User: Which surface of the target does this nanobody cover? The target is a DUF4258 domain-containing protein from Paracoccus.

Target sequence: MKIVFDQDRPIVDAAEIAALLELDVSGFQDLMHSGKIRSIVERGEGEDEGKVRLTFQSPQWRVRLTCAPDGEVLTVTRAACSFP

Starting nanobody: QVQLQESGGGTVQPGGSLKLSCSAAPESIKGLNQMGWFRQAPGQEREFVAGINLRSGDTYYADSVKGRFTISRDNAMNAVYLQMNSVKAEDTAVYYCAALRMTFDGGLLMLDYYWGQGTQVTVSS

This is the structural model for those sequences.
């Protein structure tokens, strides 16, 4: 998976992000339109200096992608949001 | 395109309170999904503090501020606020207002982040 940065703007494949959240694209769009999708972009520090972390969170899942400056996704983690 | 103005920064004693404000021009606010706050202490990268979804009103916080900070909005003025209570020395930072527009186009999701100029908050004993 690769993230495109257009003048520091992240551009992601909608179907790939939706799949990580266990959604099809229309389900992802519905949640986004109803305000149930959070997105956070952060820069790495220390060992992760130069890397970018993208967080996408739905009611069920929090997905984090850590990527290199060229957009190569290095790690993907997923955690349940409503758990014990 | 989207211009954000912060205000309310300053010096506050540990345990004290401070309220930050962020506004956007009305024509700039259309299509925004989220607004919120990030902060940057010297020698560190910008870190997330608090956010509010402009479509649902849902709020969310970094663990380090949960229970002490409250984000809110005023729809009539297109503004968001960060109420900072029980402040600590580690809250000292430049606080940046941020806004996010998420757009679907041709199977792609574009993430447009907009940033204010920042306002300094200093917690000093």

Expert: It covers the target's strand at R9 to D13, the helical residues A14, F28 and M32, and a loop and strand from G35 to R43. The binder's CDR3 lies along the first strand, while CDR2 meets the loop. Numbering runs sequentially along each chain, not by an antibody scheme. All structures and binding effects here are computed, and only experiments could confirm them.

User: What do the binder swaps R55G and L111I do?

Expert: Predicted affinity falls sharply against the starting design, which remains the incumbent. Glycine gives up R55's contact with target H33, while I111 keeps leucine's contacts with target P10 and F56. The lost side chain or a more flexible CDR2 may be responsible, but the swaps aren't tested separately.

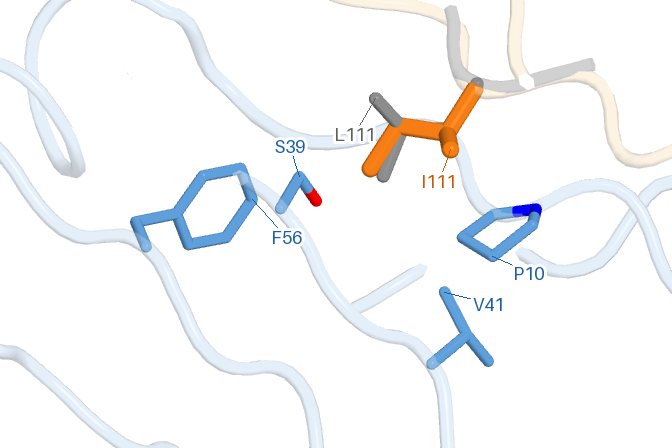
L111I is shown with target P10, S39, V41 and F56, with the old side chain gray, the new one orange and the target blue. Here and below, any dashes link polar atoms that lie close in one sampled model; the description keeps to bonds found in a majority of the models.

User: And M102I with Y113D?

Expert: This candidate scores above the start and becomes the incumbent, so both swaps carry forward. In CDR3, I102 rests on target M32 as methionine does. D113 trades tyrosine's hydrogen bonds to target S39, I40 and V41 for a salt bridge with target R43. That charge pairing plausibly helps, though binder Q40 also gains a hydrogen bond to target E45.

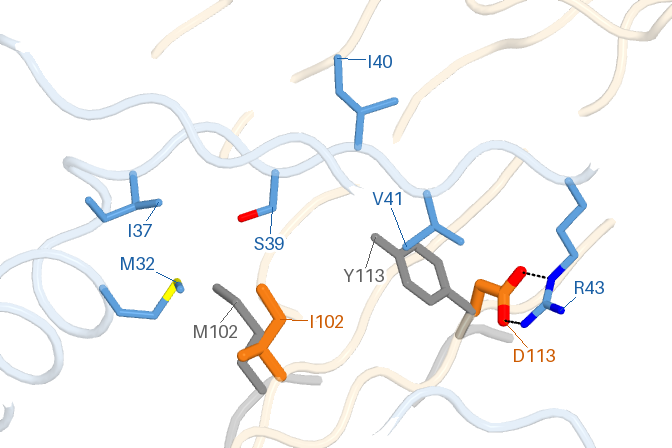
Y113D and M102I appear with target M32, S39, V41 and R43.

User: What about L109I and L111V?

Expert: Predicted affinity is about level, and the incumbent stays. Both positions keep their backbone hydrogen bonds, to target V12 and P10 respectively. Both side chains lose target F56, although I109 reaches target I17. These branched aliphatic replacements seem tolerable together.

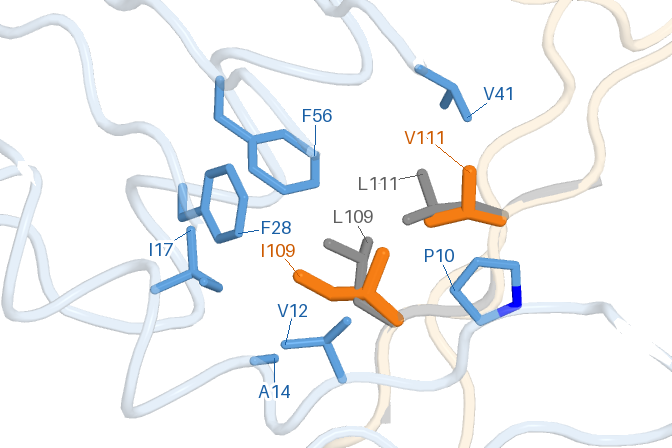
L109I and L111V are drawn with target P10, V12, I17, F28 and F56.

User: Q34N with F104I?

Expert: The pair is computed to be roughly neutral. In CDR1, N34 loses glutamine's hydrogen bond to the target S39 backbone. Of phenylalanine's target partners A14, F28, Q29 and M32, I104 keeps only F28. New contacts elsewhere, including a hydrogen bond from binder N53 to target I37, may compensate.

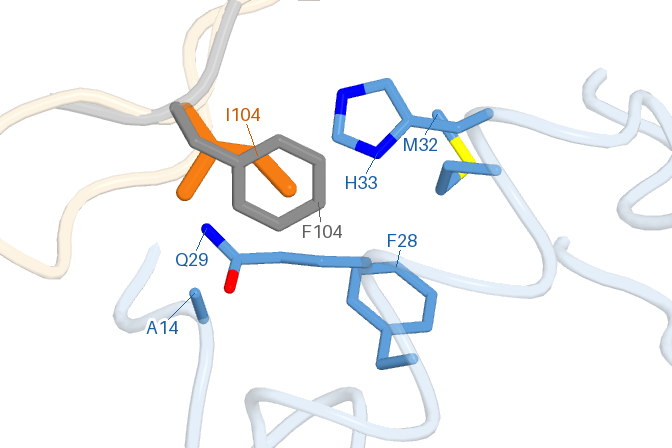
F104I is shown beside target A14, F28, Q29 and M32.

User: How do I102W and G107W fare?

Expert: They score far below the incumbent. W102 keeps target M32 and adds S39, while W107 retains the backbone bond to target A14. Binder S56 loses its bond to target G35, but contacts hardly explain so large a drop. Two bulky rings may strain CDR3, especially where one replaces glycine.

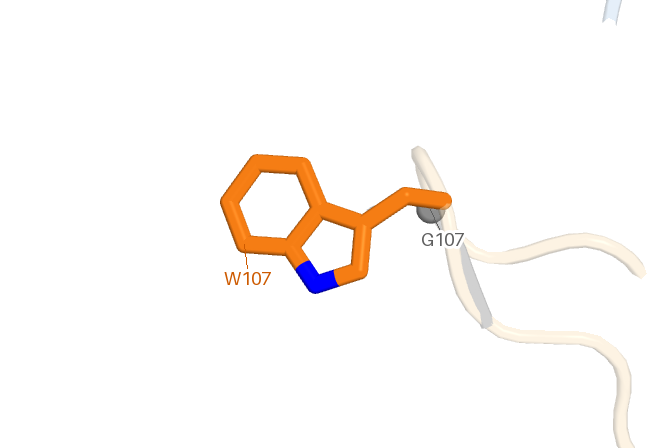
G107W is shown with no target residue close enough to draw.

User: S56A and D112E?

Expert: Predicted affinity falls. E112 preserves aspartate's salt bridge with target R9. Alanine, however, lacks the hydroxyl with which CDR2's S56 bonds to the target G35 backbone, making it the likelier cause.

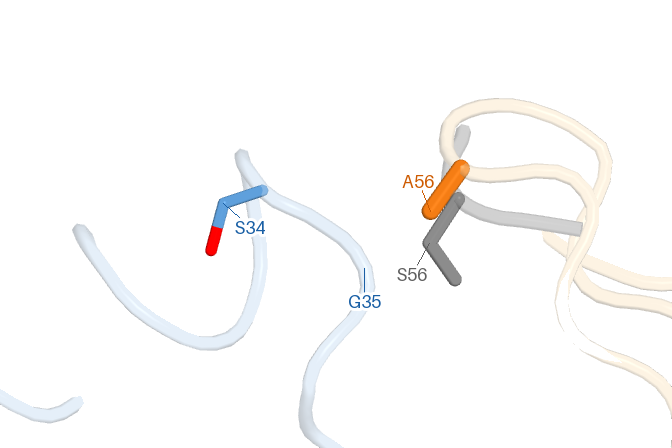
S56A appears next to target S34 and G35.

User: What if S56T accompanies L111M?

Expert: That candidate is inferior by the score. Threonine has a hydroxyl yet also loses the bond to target G35, perhaps because its methyl group alters the fit. M111 keeps target L54 and F56, but its side chain shifts from target P10 to V41.

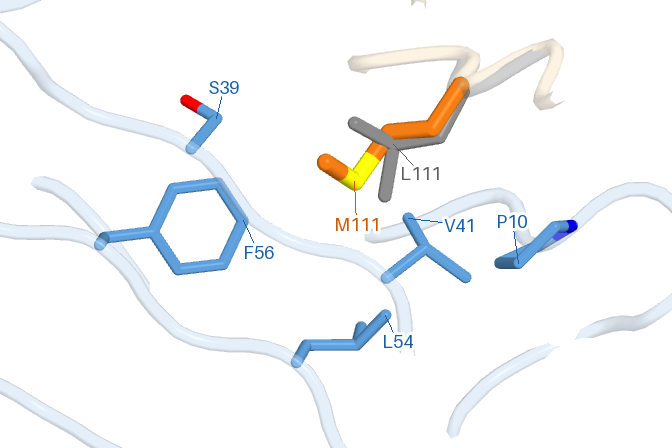
L111M is drawn among target P10, V41, L54 and F56.

User: F104Y and L108N?

Expert: They score about even with the incumbent, which stays. Y104 holds target A14 and Q29 but loses F28 and M32. N108 lies against target I11 as leucine does, suggesting that this position needn't be hydrophobic.

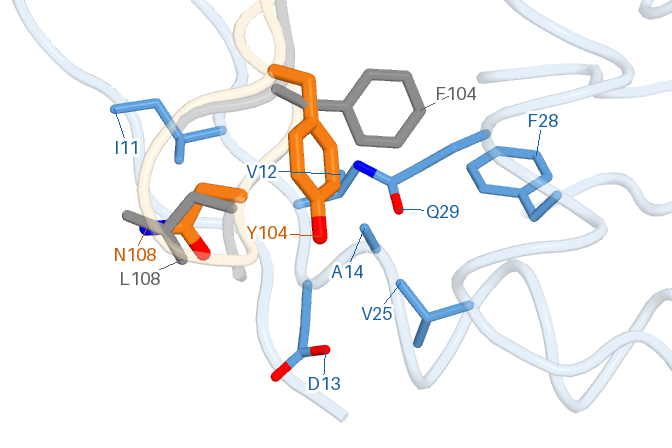
F104Y and L108N are shown with target I11, A14, F28 and Q29.

User: What happens with L100R and L109R?

Expert: The pair is computed to be strongly unfavorable. No reliable binding arrangement emerges, so the new contacts are unknown. In the incumbent, L100 meets target S39 and V41, and L109 meets target V12, A14, F28 and F56. Burying charges on such largely nonpolar surfaces is probably costly.

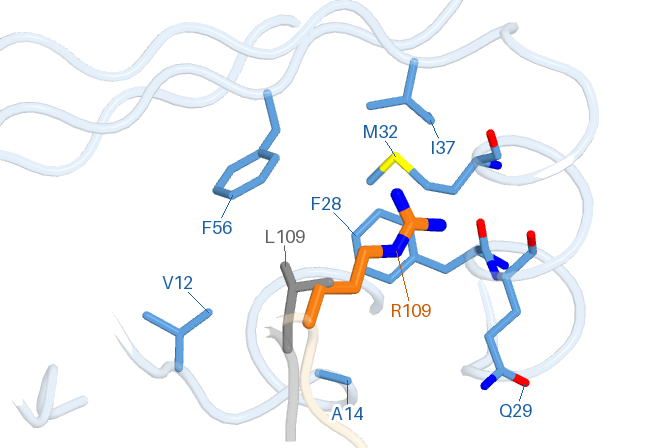
L109R, laid onto the incumbent's pose, is shown with target V12, A14, F28 and F56.

User: S56H with F104V?

Expert: This scores below the incumbent. H56 bonds to the backbone of target H33 instead of G35. The small V104 only grazes target Q29, giving up the ring's packing across the helices. Either change could matter.

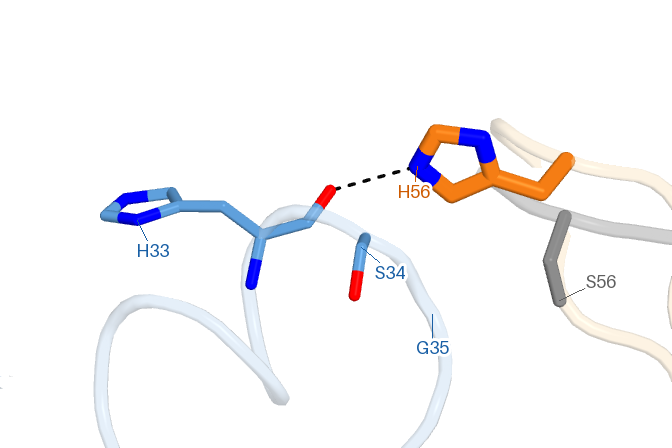
S56H appears with target H33, S34 and G35.

User: Y60K and L109F?

Expert: Predicted affinity drops steeply. In CDR2, K60 still lies against target R38, but now sets one positive charge beside another. F109 exchanges target V12 and F56 packing for M32, so the ring may fit leucine's space poorly.

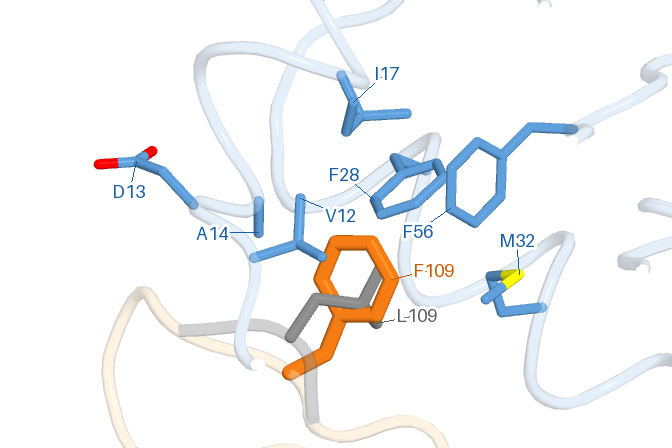
L109F is drawn with target V12, A14, F28, M32 and F56.

User: And L109M with L111Y?

Expert: By the score, they are far inferior. Both backbone bonds survive, while M109 trades target A14 for I17 and Y111 trades target L54 for V41. Packing remains extensive, so a poorer shape match is only a guess.

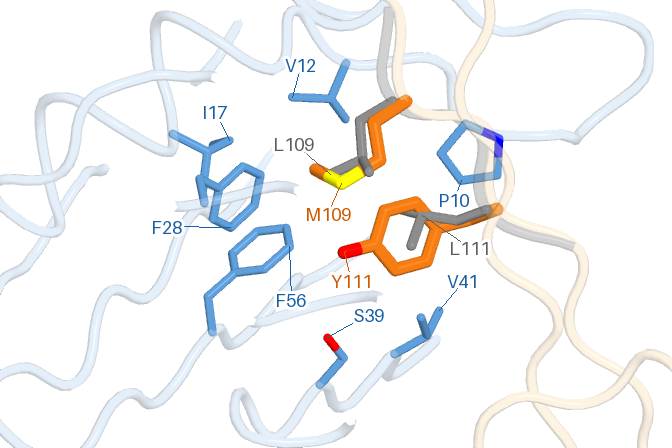
L109M and L111Y are shown among target P10, V12, I17, F28, V41 and F56.

User: D58E and L111K?

Expert: The candidate scores far below the incumbent, and its placement on the target is too uncertain to read contacts. In the incumbent, CDR2's D58 forms a salt bridge with target R38. Glutamate keeps that charge, whereas lysine brings a new one to L111's nonpolar site on target P10, L54 and F56, so lysine is the stronger suspect.

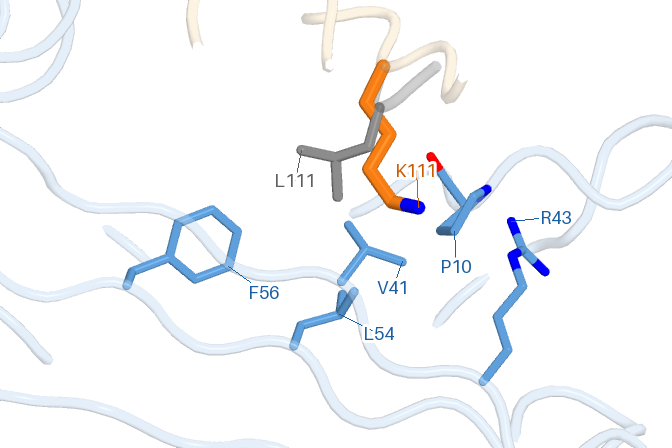
L111K, overlaid on the incumbent's pose, appears with target P10, L54 and F56.

User: What do S56Y and Y60T give?

Expert: A large fall in predicted affinity. Y56 rests on target S34 and loses the G35 bond, while the short T60 scarcely reaches target R38. Binder F48 also leaves target I40, suggesting a disturbance beyond CDR2.

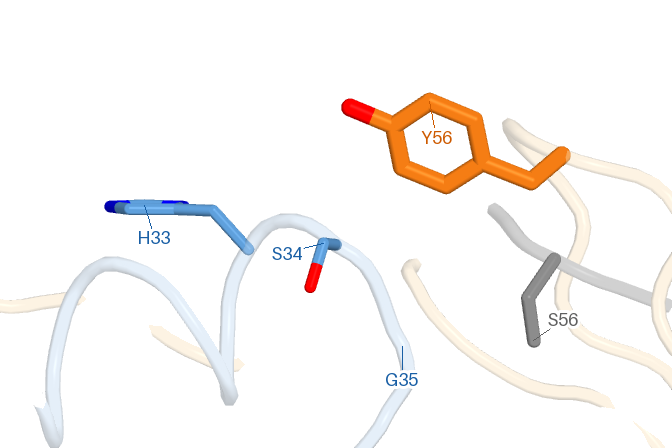
S56Y is shown beside target H33, S34 and G35.

User: N53S with L111Y?

Expert: These are computed to be unfavorable. In CDR2, the shorter S53 nearly loses asparagine's contact with target G35. Y111 gains target S39 and V41 but loses L54, and binder L109 slips off target F56. The ring may crowd its neighbors.

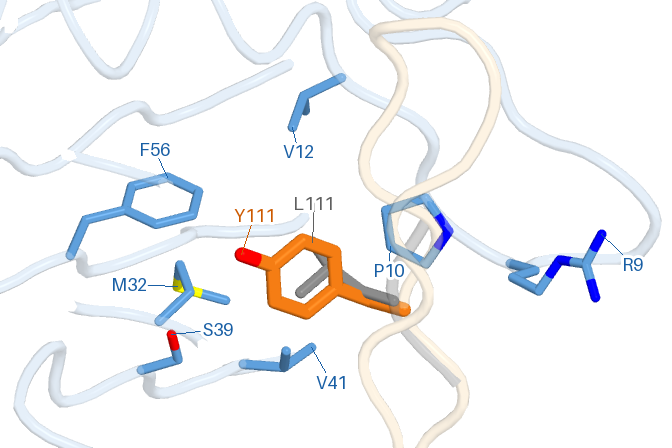
L111Y is drawn with target P10, S39, V41 and F56.

User: S56T with F104Y?

Expert: The incumbent is superior by the score. T56 again loses the bond to target G35, and Y104 again loses target F28 and M32. Since F104Y appears in a neutral candidate earlier, suspicion leans toward threonine.

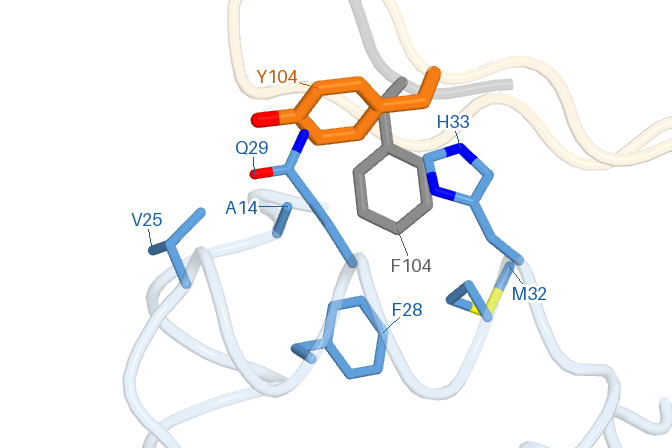
F104Y appears with target A14, F28, Q29 and M32.

User: How about Q34E and N53F?

Expert: Predicted affinity falls. E34 keeps the bond to the target S39 backbone, and F53 spreads from target G35 onto I37 and R38. Binder S56 loses G35 altogether, so the added ring may displace a useful contact.

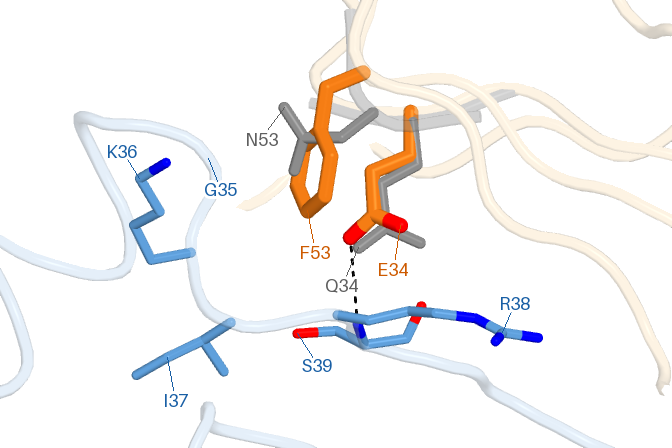
Q34E and N53F are shown with target G35, I37, R38 and S39.

User: S56Y and D112Y?

Expert: They score below the incumbent. Y56 again leaves target G35 for S34. Y112 still touches target R9 but, being uncharged, cannot keep the salt bridge. Both polar losses probably contribute.

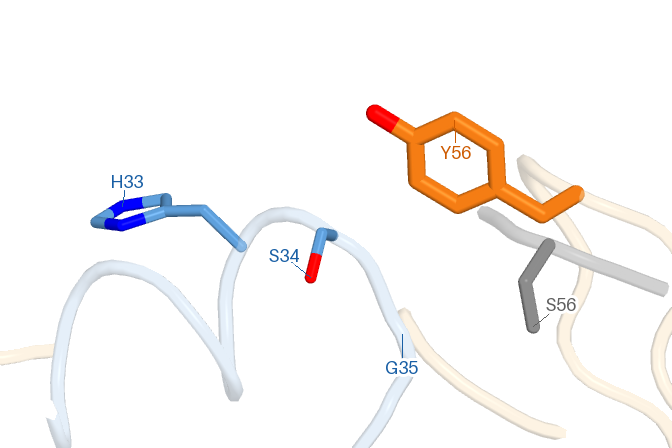
S56Y is drawn near target H33, S34 and G35.

User: Q34N with L108R?

Expert: Predicted affinity rises, and this candidate becomes the incumbent. N34 keeps the hydrogen bond to the target S39 backbone, R108 lies on target I11 as leucine does, and binder R55 regains target H33. Arginine might complement nearby target D13, but no salt bridge appears. The contacts don't clearly explain the gain, and neither swap can take the credit alone.

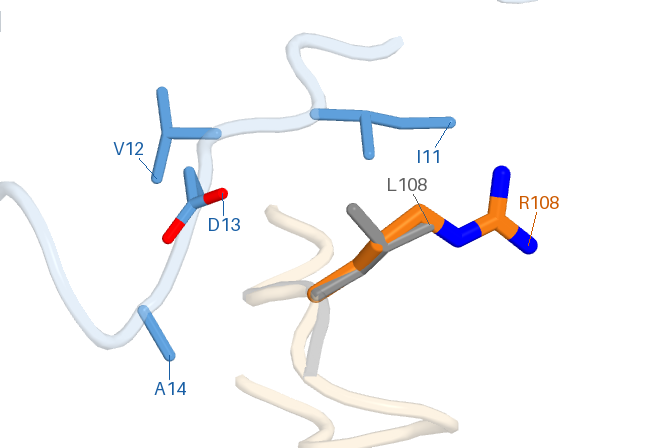
L108R is shown with target I11, V12, D13 and A14.

User: Which design is best overall, and what does this target want?

Expert: The best carries Q34N, M102I, L108R and Y113D, and scores far above the start, with a confidently predicted interface.

Final nanobody: QVQLQESGGGTVQPGGSLKLSCSAAPESIKGLNNMGWFRQAPGQEREFVAGINLRSGDTYYADSVKGRFTISRDNAMNAVYLQMNSVKAEDTAVYYCAALRITFDGGRLMLDDYWGQGTQVTVSS

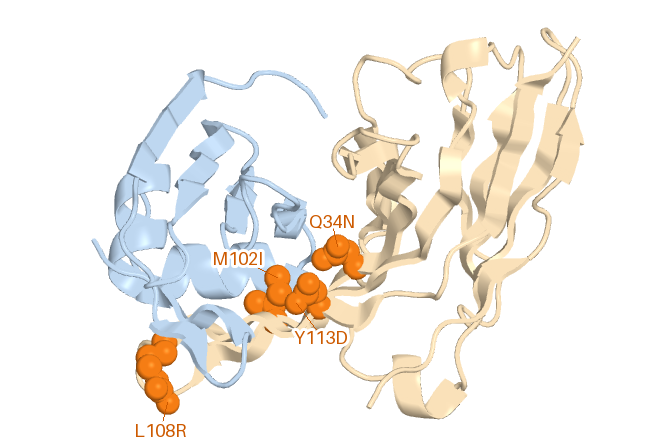
The whole final complex has the target in pale blue, the binder in pale orange and the changed side chains as orange spheres.

The predictions favor a CDR3 whose backbone bonds to target P10, V12 and A14, with leucine-like side chains at binder 109 and 111 on the nonpolar patch around target F28 and F56. They favor acids at binder 58, 112 and 113, facing target R38, R9 and R43, along with binder S56 on target G35 and binder Y60 on target R38. The best design also has an amide at binder 34 for target S39 and aliphatic side chains at 100 and 102 for target V41 and M32. Binder 104 seems to accept several large side chains, and 108 polar ones.

Because swaps come in pairs, individual blame is inferred. Still, the predictions argue against charges at binder 100, 109 or 111, rings at 109 or 111, tryptophans at 102 and 107 together, and replacing S56 or Y60.